# Fitting a nanobody to a PadR-like regulator

How does a binder grip a surface where charged, polar and oily side chains lie side by side? That was the problem posed by this site on a PadR-like family transcriptional regulator. Its helices, strands and loops offered nonpolar patches to cover, but also polar groups that are costly to bury without a partner.

The target sequence: MRNEMIKGYIDAIILSILQNGDAYGYEITKIVNASTEGAFELKEGTLYPALKRLEANGFIEGYWDERDAGPRRRYYRITEEGQGKLARNKESWVRNTHIINQFLGGLGHGQGGPLSEPNT

The starting nanobody: EVQLLESGGGEVQPGGSLRLSCAASGFTFSSYTMSWYRQAPGKQREWVSVISPRGITAYAESVKGRFTISRDNAKNTLYLQMSSLRAEDTAVYYCARRLFLFPFIPTPSWGQGTLVTVKP

Predicted starting complex, target first:
Amino acid sequence: MRNEMIKGYIDAIILSILQNGDAYGYEITKIVNASTEGAFELKEGTLYPALKRLEANGFIEGYWDERDAGPRRRYYRITEEGQGKLARNKESWVRNTHIINQFLGGLGHGQGGPLSEPNT
Amino acid sequence: EVQLLESGGGEVQPGGSLRLSCAASGFTFSSYTMSWYRQAPGKQREWVSVISPRGITAYAESVKGRFTISRDNAKNTLYLQMSSLRAEDTAVYYCARRLFLFPFIPTPSWGQGTLVTVKP
């Protein structure tokens, strides 16, 4: 998978991961690596500026986990504004993919199975 | 329709072990990245572990070295082997299916959850 294409969507990828549950920043890199079968490595030098940008725009908020032992970890959660931003990103992707597929012949090329677009 | 059914939760002493299962139906299980999440009382849901179709795994730091995610694609079943359990592992554990389509991950399908209680 081409890294230039993925870079344009880093914020949406982070929001989609956090929509499912809070995560410590480093854990986001692990989720991306496993989910892409190692095809895309989200490096910390890309991750943390994106987290700062998302937080500054109010799409996520960070908090400190004060578990018993060890260093404190900064976890992130998606905000309602972040969920709205993610929804708009998903709508734009579906629209763009529909346009592109009129020329490329279908949506069956994904590695994770058929593309679905649930309204529910 | 997609169905995910977790089982294997229960009460256990600290240091004990449990194996969670998630029976999946209604989709091609072998094609999907699968995850475990958990939610302790009064806390936000958090990521625990992920496994890709090809077996790339990752773990939250809080469980690394103690939990092992695995899958049996022939049985459409996801597993979480938990060892050295601690009181902080007390939570409802959820199985989740993820479809990774660049650049967006669809809203995951969730199971009903299975309760794990680690008693003092």

All structures and outcomes here were predicted by computation, and none was tested experimentally. Numbering runs sequentially along each chain, and residues belong to the binder unless labelled as the target's.

At the start, framework residues Arg45 and Trp47 paired backbones with target Asp22, and Glu46 formed a salt bridge with target Arg67. The CDR2 loop gathered around target Ala34 and Glu37, while CDR3 met target Tyr9, Ser16, Asn20 and Trp93. Each design was made from the best so far, called the parent.

## 1. Positions 31 and 108

Ser31 to Thr with Pro108 to Phe gave weaker computed binding. Position 31, in CDR1, made no lasting contact either way. In CDR3, Phe108 lay against target Asn20 as proline had, but Pro103 lost target Trp93, so the larger ring may have disturbed the loop.

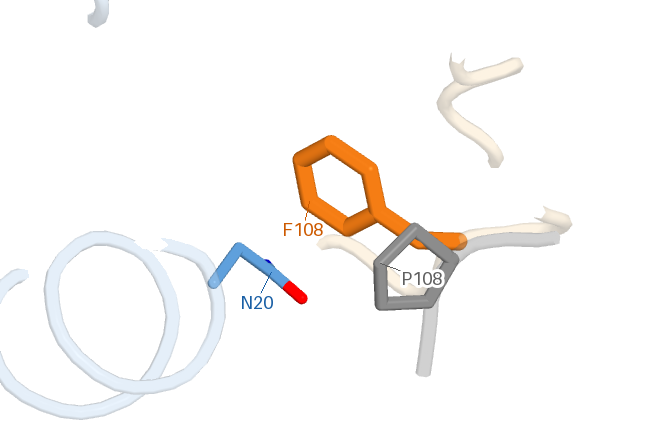
Pro108 to Phe beside target Asn20, with the old side chain gray, the new one orange and the target blue. Dashes in these pictures mark polar contacts in a single prediction; a bond that most other predictions lack is treated as absent in the text.

## 2. Positions 53 and 102

With Pro53 to Arg and Phe102 to Trp, recognition was predicted to continue essentially unaltered. Arg53 gained a salt bridge and a backbone hydrogen bond to target Glu37. Trp102 kept target Ile6 and bonded through its backbone to target Ser116. Ser52 lost its packing against target Glu37, perhaps offsetting these gains, and the parent stayed.

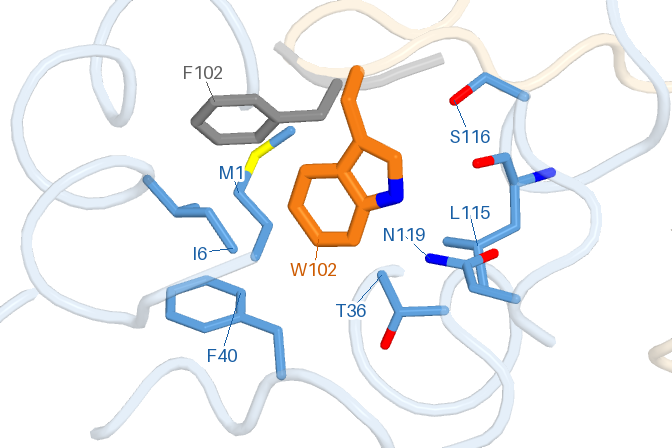
Phe102 to Trp, with target Ile6 and Ser116.

## 3. Positions 54, 101, 103 and 104

On combining Arg54 to His, Leu101 to Tyr, Pro103 to Phe and Phe104 to Gln, predicted binding went down sharply. Arg54 had held target Glu37, while Pro103 and Phe104 had covered target Trp93. The variant could not be placed reliably, leaving the cause unresolved.

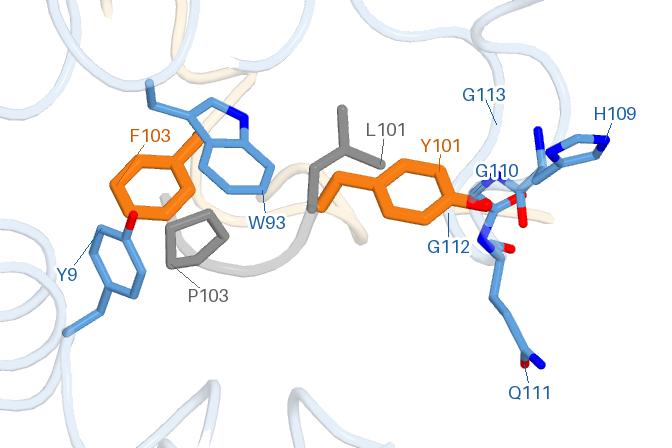
Pro103 to Phe and Leu101 to Tyr, laid onto the parent's pose near target Tyr9 and Trp93.

## 4. Positions 32 and 52

Tyr32 to Gly with Ser52 to Asp made the binder inferior to the parent in modelled binding. Position 32 had no stable contact. Ser52 had hydrogen-bonded to target Glu37, whereas aspartate only grazed it, and Arg54 lost its backbone bond there too. Repulsion between neighbouring carboxylates is a plausible explanation.

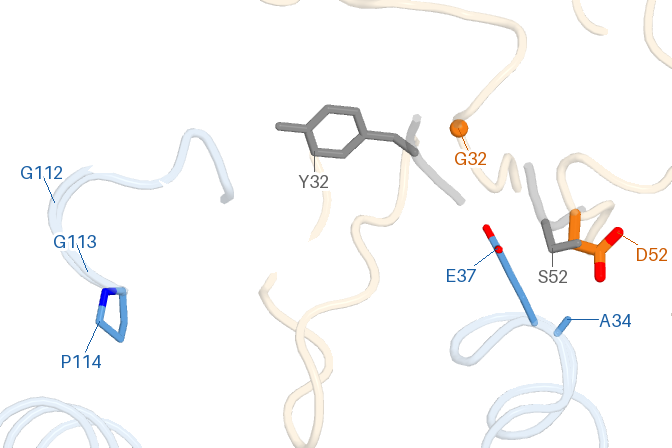
Ser52 to Asp and Tyr32 to Gly, with target Ala34 and Glu37.

## 5. Positions 103 and 104

Basically, Pro103 to Tyr with Phe104 to Tyr pushed predicted binding neither up nor down. The binder shifted, and the pair left target Tyr9, Lys90 and Trp93. Tyr103 found target Leu115, while Tyr104 had no regular partner. Neither edit was kept.

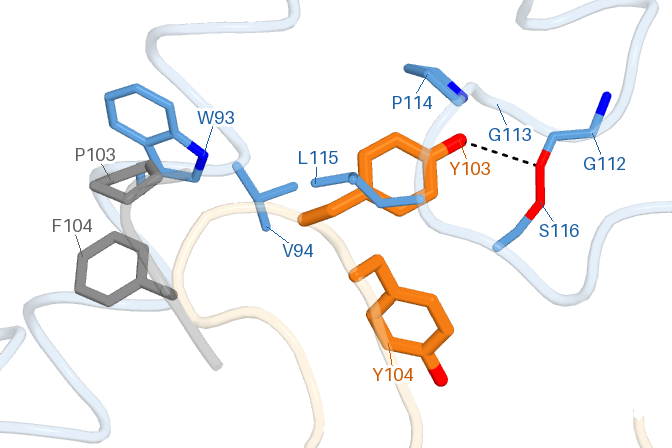
Pro103 to Tyr and Phe104 to Tyr near target Trp93 and Leu115, with the parent laid onto the new pose.

## 6. Positions 103 and 104 again

Set against the parent, the design with Pro103 to Ser and Phe104 to Asp was about equal in computed binding. Neither polar replacement held on to the target, which suggested that the original packing on target Tyr9 and Trp93 was dispensable. The parent was retained.

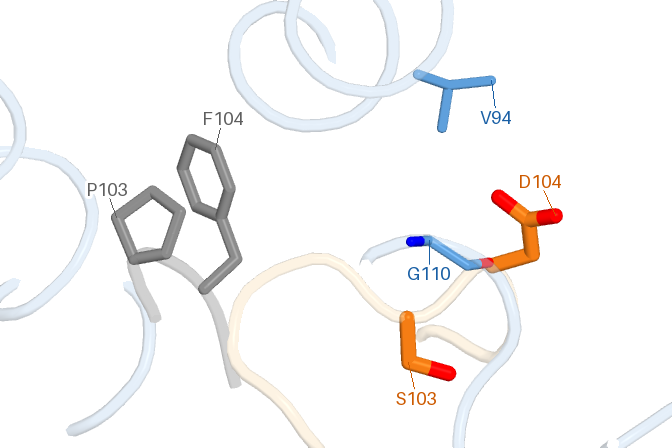
Phe104 to Asp and Pro103 to Ser near target Val94 and Gly110, with the parent laid onto the new pose.

## 7. Positions 53 and 104

For Pro53 to Tyr with Phe104 to Glu, the computation gave far weaker binding. No dependable complex emerged. Since position 104 had just tolerated an acid, suspicion fell on the bulky tyrosine near target Glu37, although arginine had fitted there.

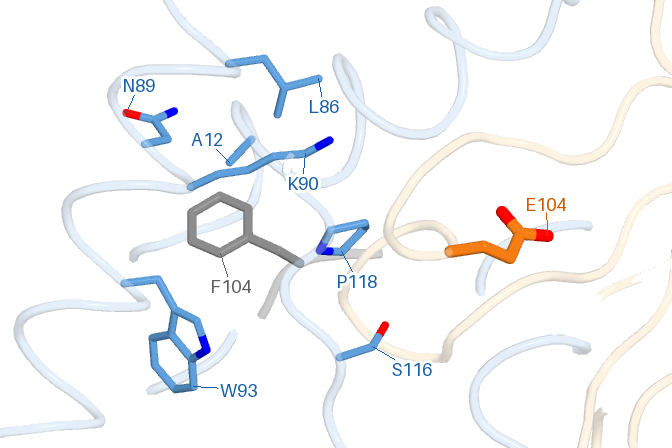
Phe104 to Glu, laid onto the parent's pose near target Lys90 and Trp93.

## 8. Positions 53 and 104 again

Given Pro53 to Leu and Phe104 to Asn, recognition was expected to remain much the same. In a shifted pose, the Leu53 backbone bonded to target Glu37, while Asn104 gave up target Lys90 and Trp93. The phenylalanine again seemed replaceable, but the parent stayed.

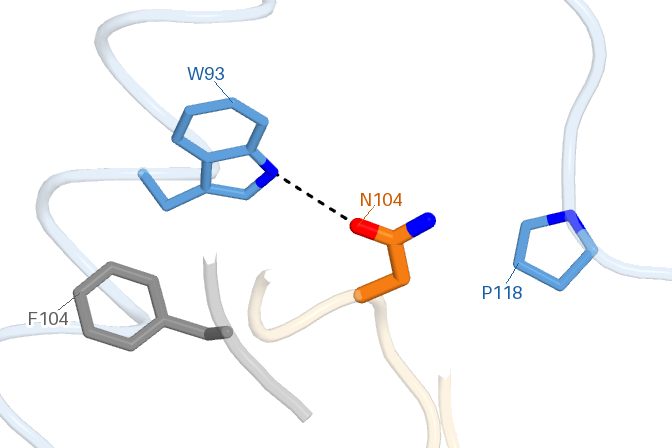
Phe104 to Asn near target Trp93 and Pro118, with the parent laid onto the new pose.

## 9. Positions 54 and 102

What happened with Arg54 to Leu and Phe102 to Tyr was that predicted binding fell steeply. The old residues had rested on target Glu37 and Ile6, respectively. Removing a positive charge beside the glutamate may have hurt, but there was no trustworthy structure to check.

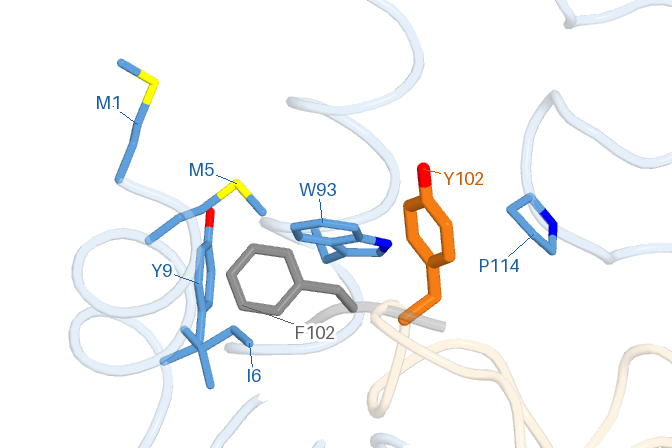
Phe102 to Tyr, with target Ile6 and Tyr9.

## 10. Positions 54, 56, 59 and 102

In terms of predicted binding, Arg54 to Lys, Ile56 to Asn, Tyr59 to Asp and Phe102 to Met left the design below its parent. Lys54 preserved the contacts with target Glu37, and the Asp59 backbone bonded to target Lys30. However, Asn56 only brushed target Ala34 and Glu37, and Met102 lost target Ile6. The pose moved, and Trp47 lost its backbone bond to target Asp22. Reduced nonpolar packing may have been the cost.

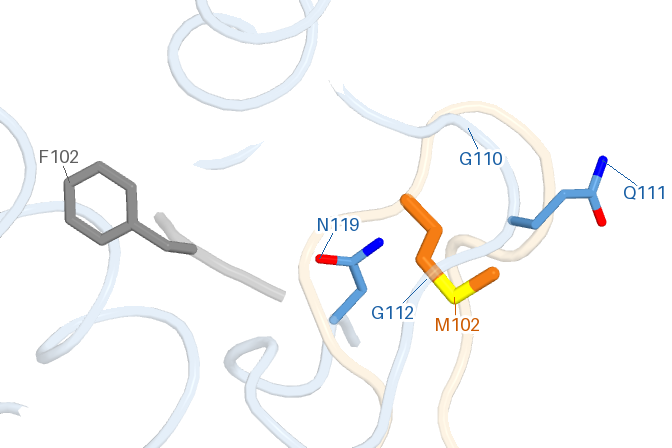
Phe102 to Met near target Gly110 and Gln111, with the parent laid onto the new pose.

## 11. Positions 58, 59, 100 and 101

Together, Ala58 to Asp, Tyr59 to Glu, Phe100 to Gln and Leu101 to Phe pushed modelled binding far downward. Ala58 had sat against target Lys30, so acids nearby might have looked complementary. Yet no credible pose resulted, and the contacts did not explain why.

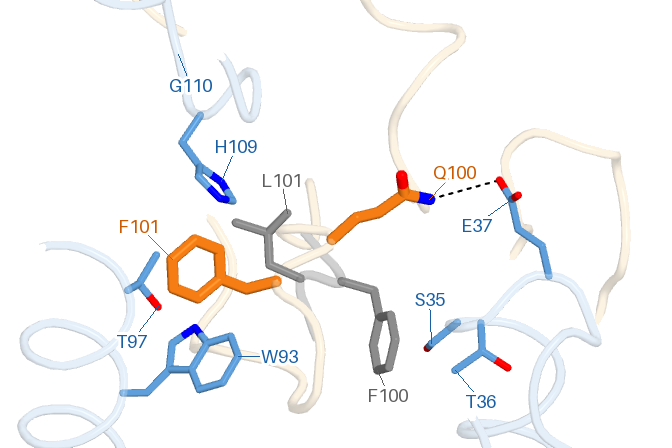
Leu101 to Phe and Phe100 to Gln, with target Ser35, Thr36 and Trp93.

## 12. Positions 32, 56, 104 and 108

Compared with the parent, the design carrying Tyr32 to Lys, Ile56 to Val, Phe104 to Met and Pro108 to Gly was inferior in predicted binding. Its placement was uncertain. The smaller residues at 56 and 108 might have covered target Ala34 and Asn20 less well.

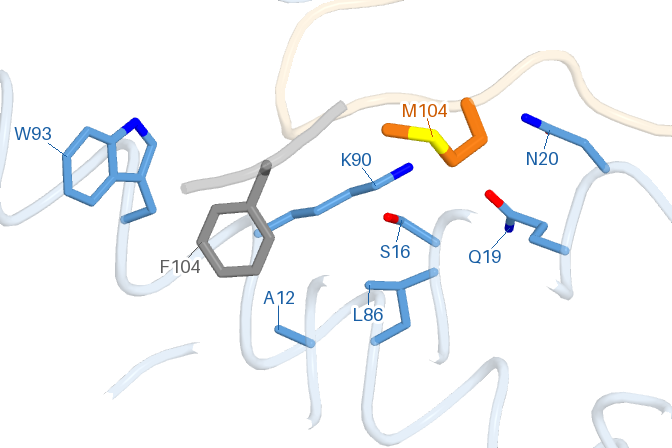
Phe104 to Met, laid onto the parent's pose near target Lys90 and Trp93.

## 13. Positions 52, 100, 101 and 105

Ser52 to Tyr, Phe100 to Asn, Leu101 to Tyr and Ile105 to Asp yielded much weaker computed binding. The edits replaced the small hydrogen-bonding partner of target Glu37 and put a charge where isoleucine had leaned on target Ser16. Either could have hurt, but no reliable arrangement was found.

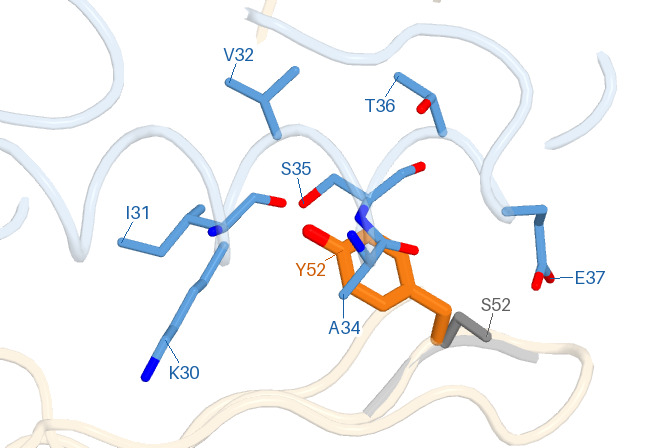
Ser52 to Tyr, laid onto the parent's pose near target Ala34 and Glu37.

## 14. Positions 106 and 108

With Pro106 to Ile and Pro108 to Thr, recognition was predicted to improve. Where proline had hardly reached target Lys90, Ile106 formed a backbone hydrogen bond. Thr108 kept the packing on target Asn20 and added a hydrogen bond, as suits a hydroxyl beside an amide. Ile105 also reached target Ile17. Removing the prolines may have let CDR3 settle, and this design became the parent.

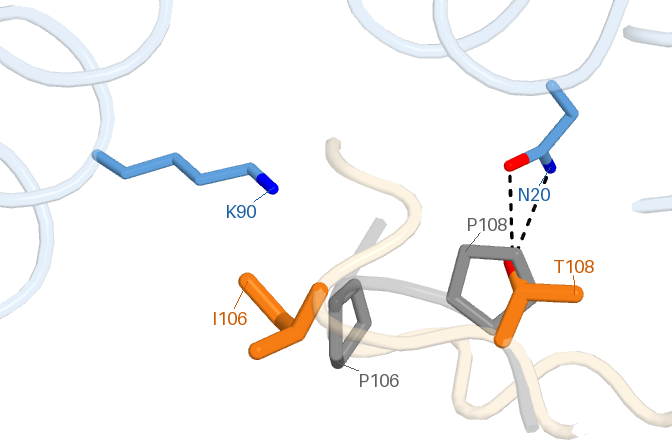
Pro108 to Thr and Pro106 to Ile, with target Asn20 and Lys90.

## 15. Positions 52, 53, 103 and 106

After Ser52 to Asp, Pro53 to Glu, Pro103 to Leu and Ile106 to Val, expected binding dropped a long way. In the parent, positions 52 and 53 had both touched target Glu37, and Pro103 had covered target Tyr9, Ile13 and Trp93. No convincing pose remained, but acids crowding that glutamate fitted the repulsion suspected in design 4.

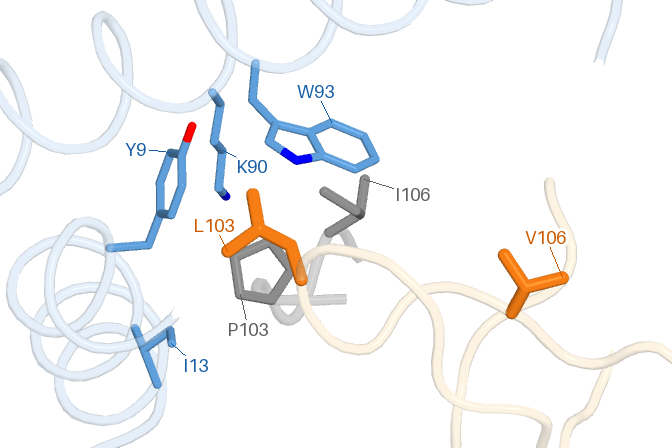
Pro103 to Leu and Ile106 to Val, with target Tyr9, Ile13, Lys90 and Trp93.

## 16. Positions 54 and 100

Arg54 to Leu with Phe100 to Ile made a poorer predicted binder than the parent. Leu54 kept both the backbone bond and the packing at target Glu37, though without a complementary charge. Position 100 moved from target Thr36 to Ser35, and Ile106 lost its bond to target Lys90. Either edit could have been responsible.

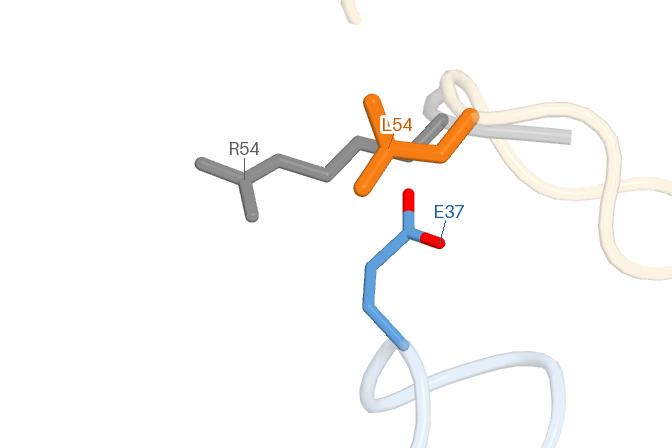
Arg54 to Leu beside target Glu37.

## 17. Positions 53, 98, 105 and 108

Taken together, Pro53 to Ser, Arg98 to Met, Ile105 to Tyr and Thr108 to Tyr pushed predicted binding upward. Ser53 bonded to target Glu37 through both backbone and side chain, where proline had only packed. The tyrosines at 105 and 108 rested on target Ser16 and Asn20, while position 98 stayed peripheral.

Ile106 lost its bond to target Lys90, but Thr33 bonded to the backbone of target Ala34 and Phe100 reached target Ile13. Extra donors around the glutamate plausibly helped, although no edit was tested alone. All four were carried into the new parent.

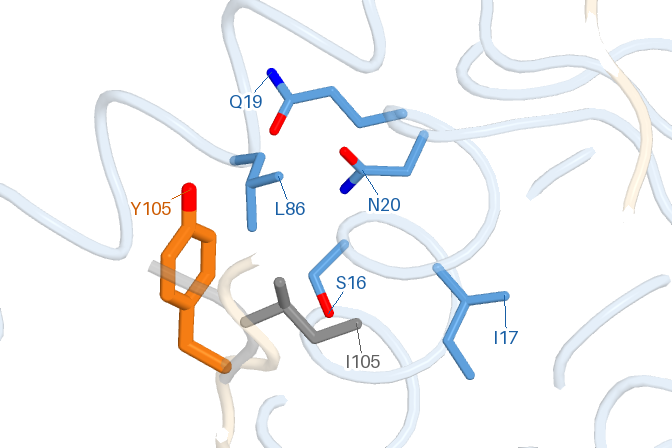
Ile105 to Tyr, with target Ser16, Ile17 and Asn20.

## 18. Positions 50, 54, 58 and 59

Set against this parent, Val50 to Ile, Arg54 to Lys, Ala58 to Ile and Tyr59 to Phe gave inferior modelled binding. Ile50 met target Ile31 instead of Ala34, Ile58 stayed on target Lys30, and Phe59 skimmed target Glu27. Lys54 scarcely reached target Glu37, and Ser52 lost its hydrogen bond there. Added bulk may have lifted CDR2 off the helix.

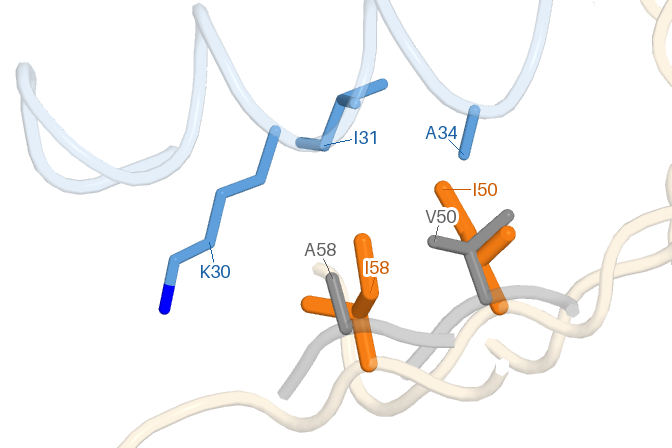
Val50 to Ile and Ala58 to Ile, with target Lys30, Ile31 and Ala34.

## 19. Positions 52, 53, 105 and 106

For Ser52 to Asp, Ser53 to Asp, Tyr105 to Asn and Ile106 to Thr, computed binding was far weaker. Both serines had bonded to target Glu37, while Tyr105 and Ile106 had covered target Ser16 and Ile17. With no secure pose, charge repulsion and lost packing remained inferences.

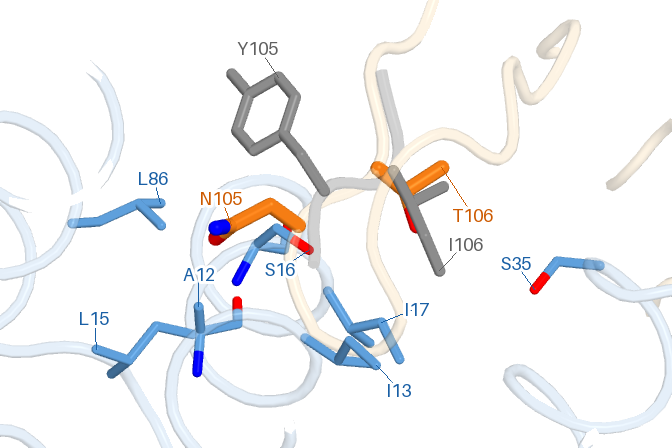
Tyr105 to Asn and Ile106 to Thr, laid onto the parent's pose near target Ser16 and Ile17.

## What this target wants from a binder

Design 17 was the best, far ahead of the start in predicted binding. Its net edits were Pro53 to Ser, Arg98 to Met, Ile105 to Tyr, Pro106 to Ile and Pro108 to Tyr.

Its sequence: EVQLLESGGGEVQPGGSLRLSCAASGFTFSSYTMSWYRQAPGKQREWVSVISSRGITAYAESVKGRFTISRDNAKNTLYLQMSSLRAEDTAVYYCARMLFLFPFYITYSWGQGTLVTVKP

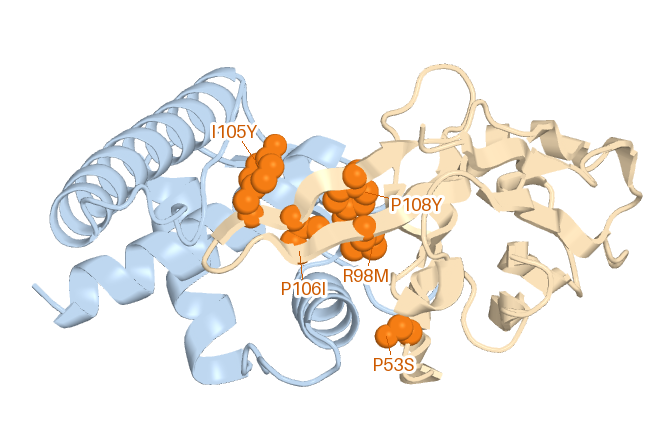
The final complex, with the target pale blue, the binder pale orange and side chains that differ from the start as orange spheres.

The predictions favored small hydrogen-bond donors facing target Glu37, namely Ser52 and Ser53, with Arg54 alongside. They also favored nonpolar Val50, Ile56 and Ala58 along the helix bearing target Lys30 and Ala34. The framework contacts around target Asp22 and Arg67 persisted in the best design, although no edit tested them.

In CDR3, the favored arrangement put hydrophobic Phe100 and Ile106 on target Ile13 and Ile17, and aromatic Tyr105 and Tyr108 over target Ser16 and Asn20. Positions 103 and 104 seemed more permissive.

The predictions argued against acids at 52 or 53, replacing Arg54, shrinking Ile56, and adding bulk at 50, 52 or 58. Because edits always came in groups, each of these preferences is an inference.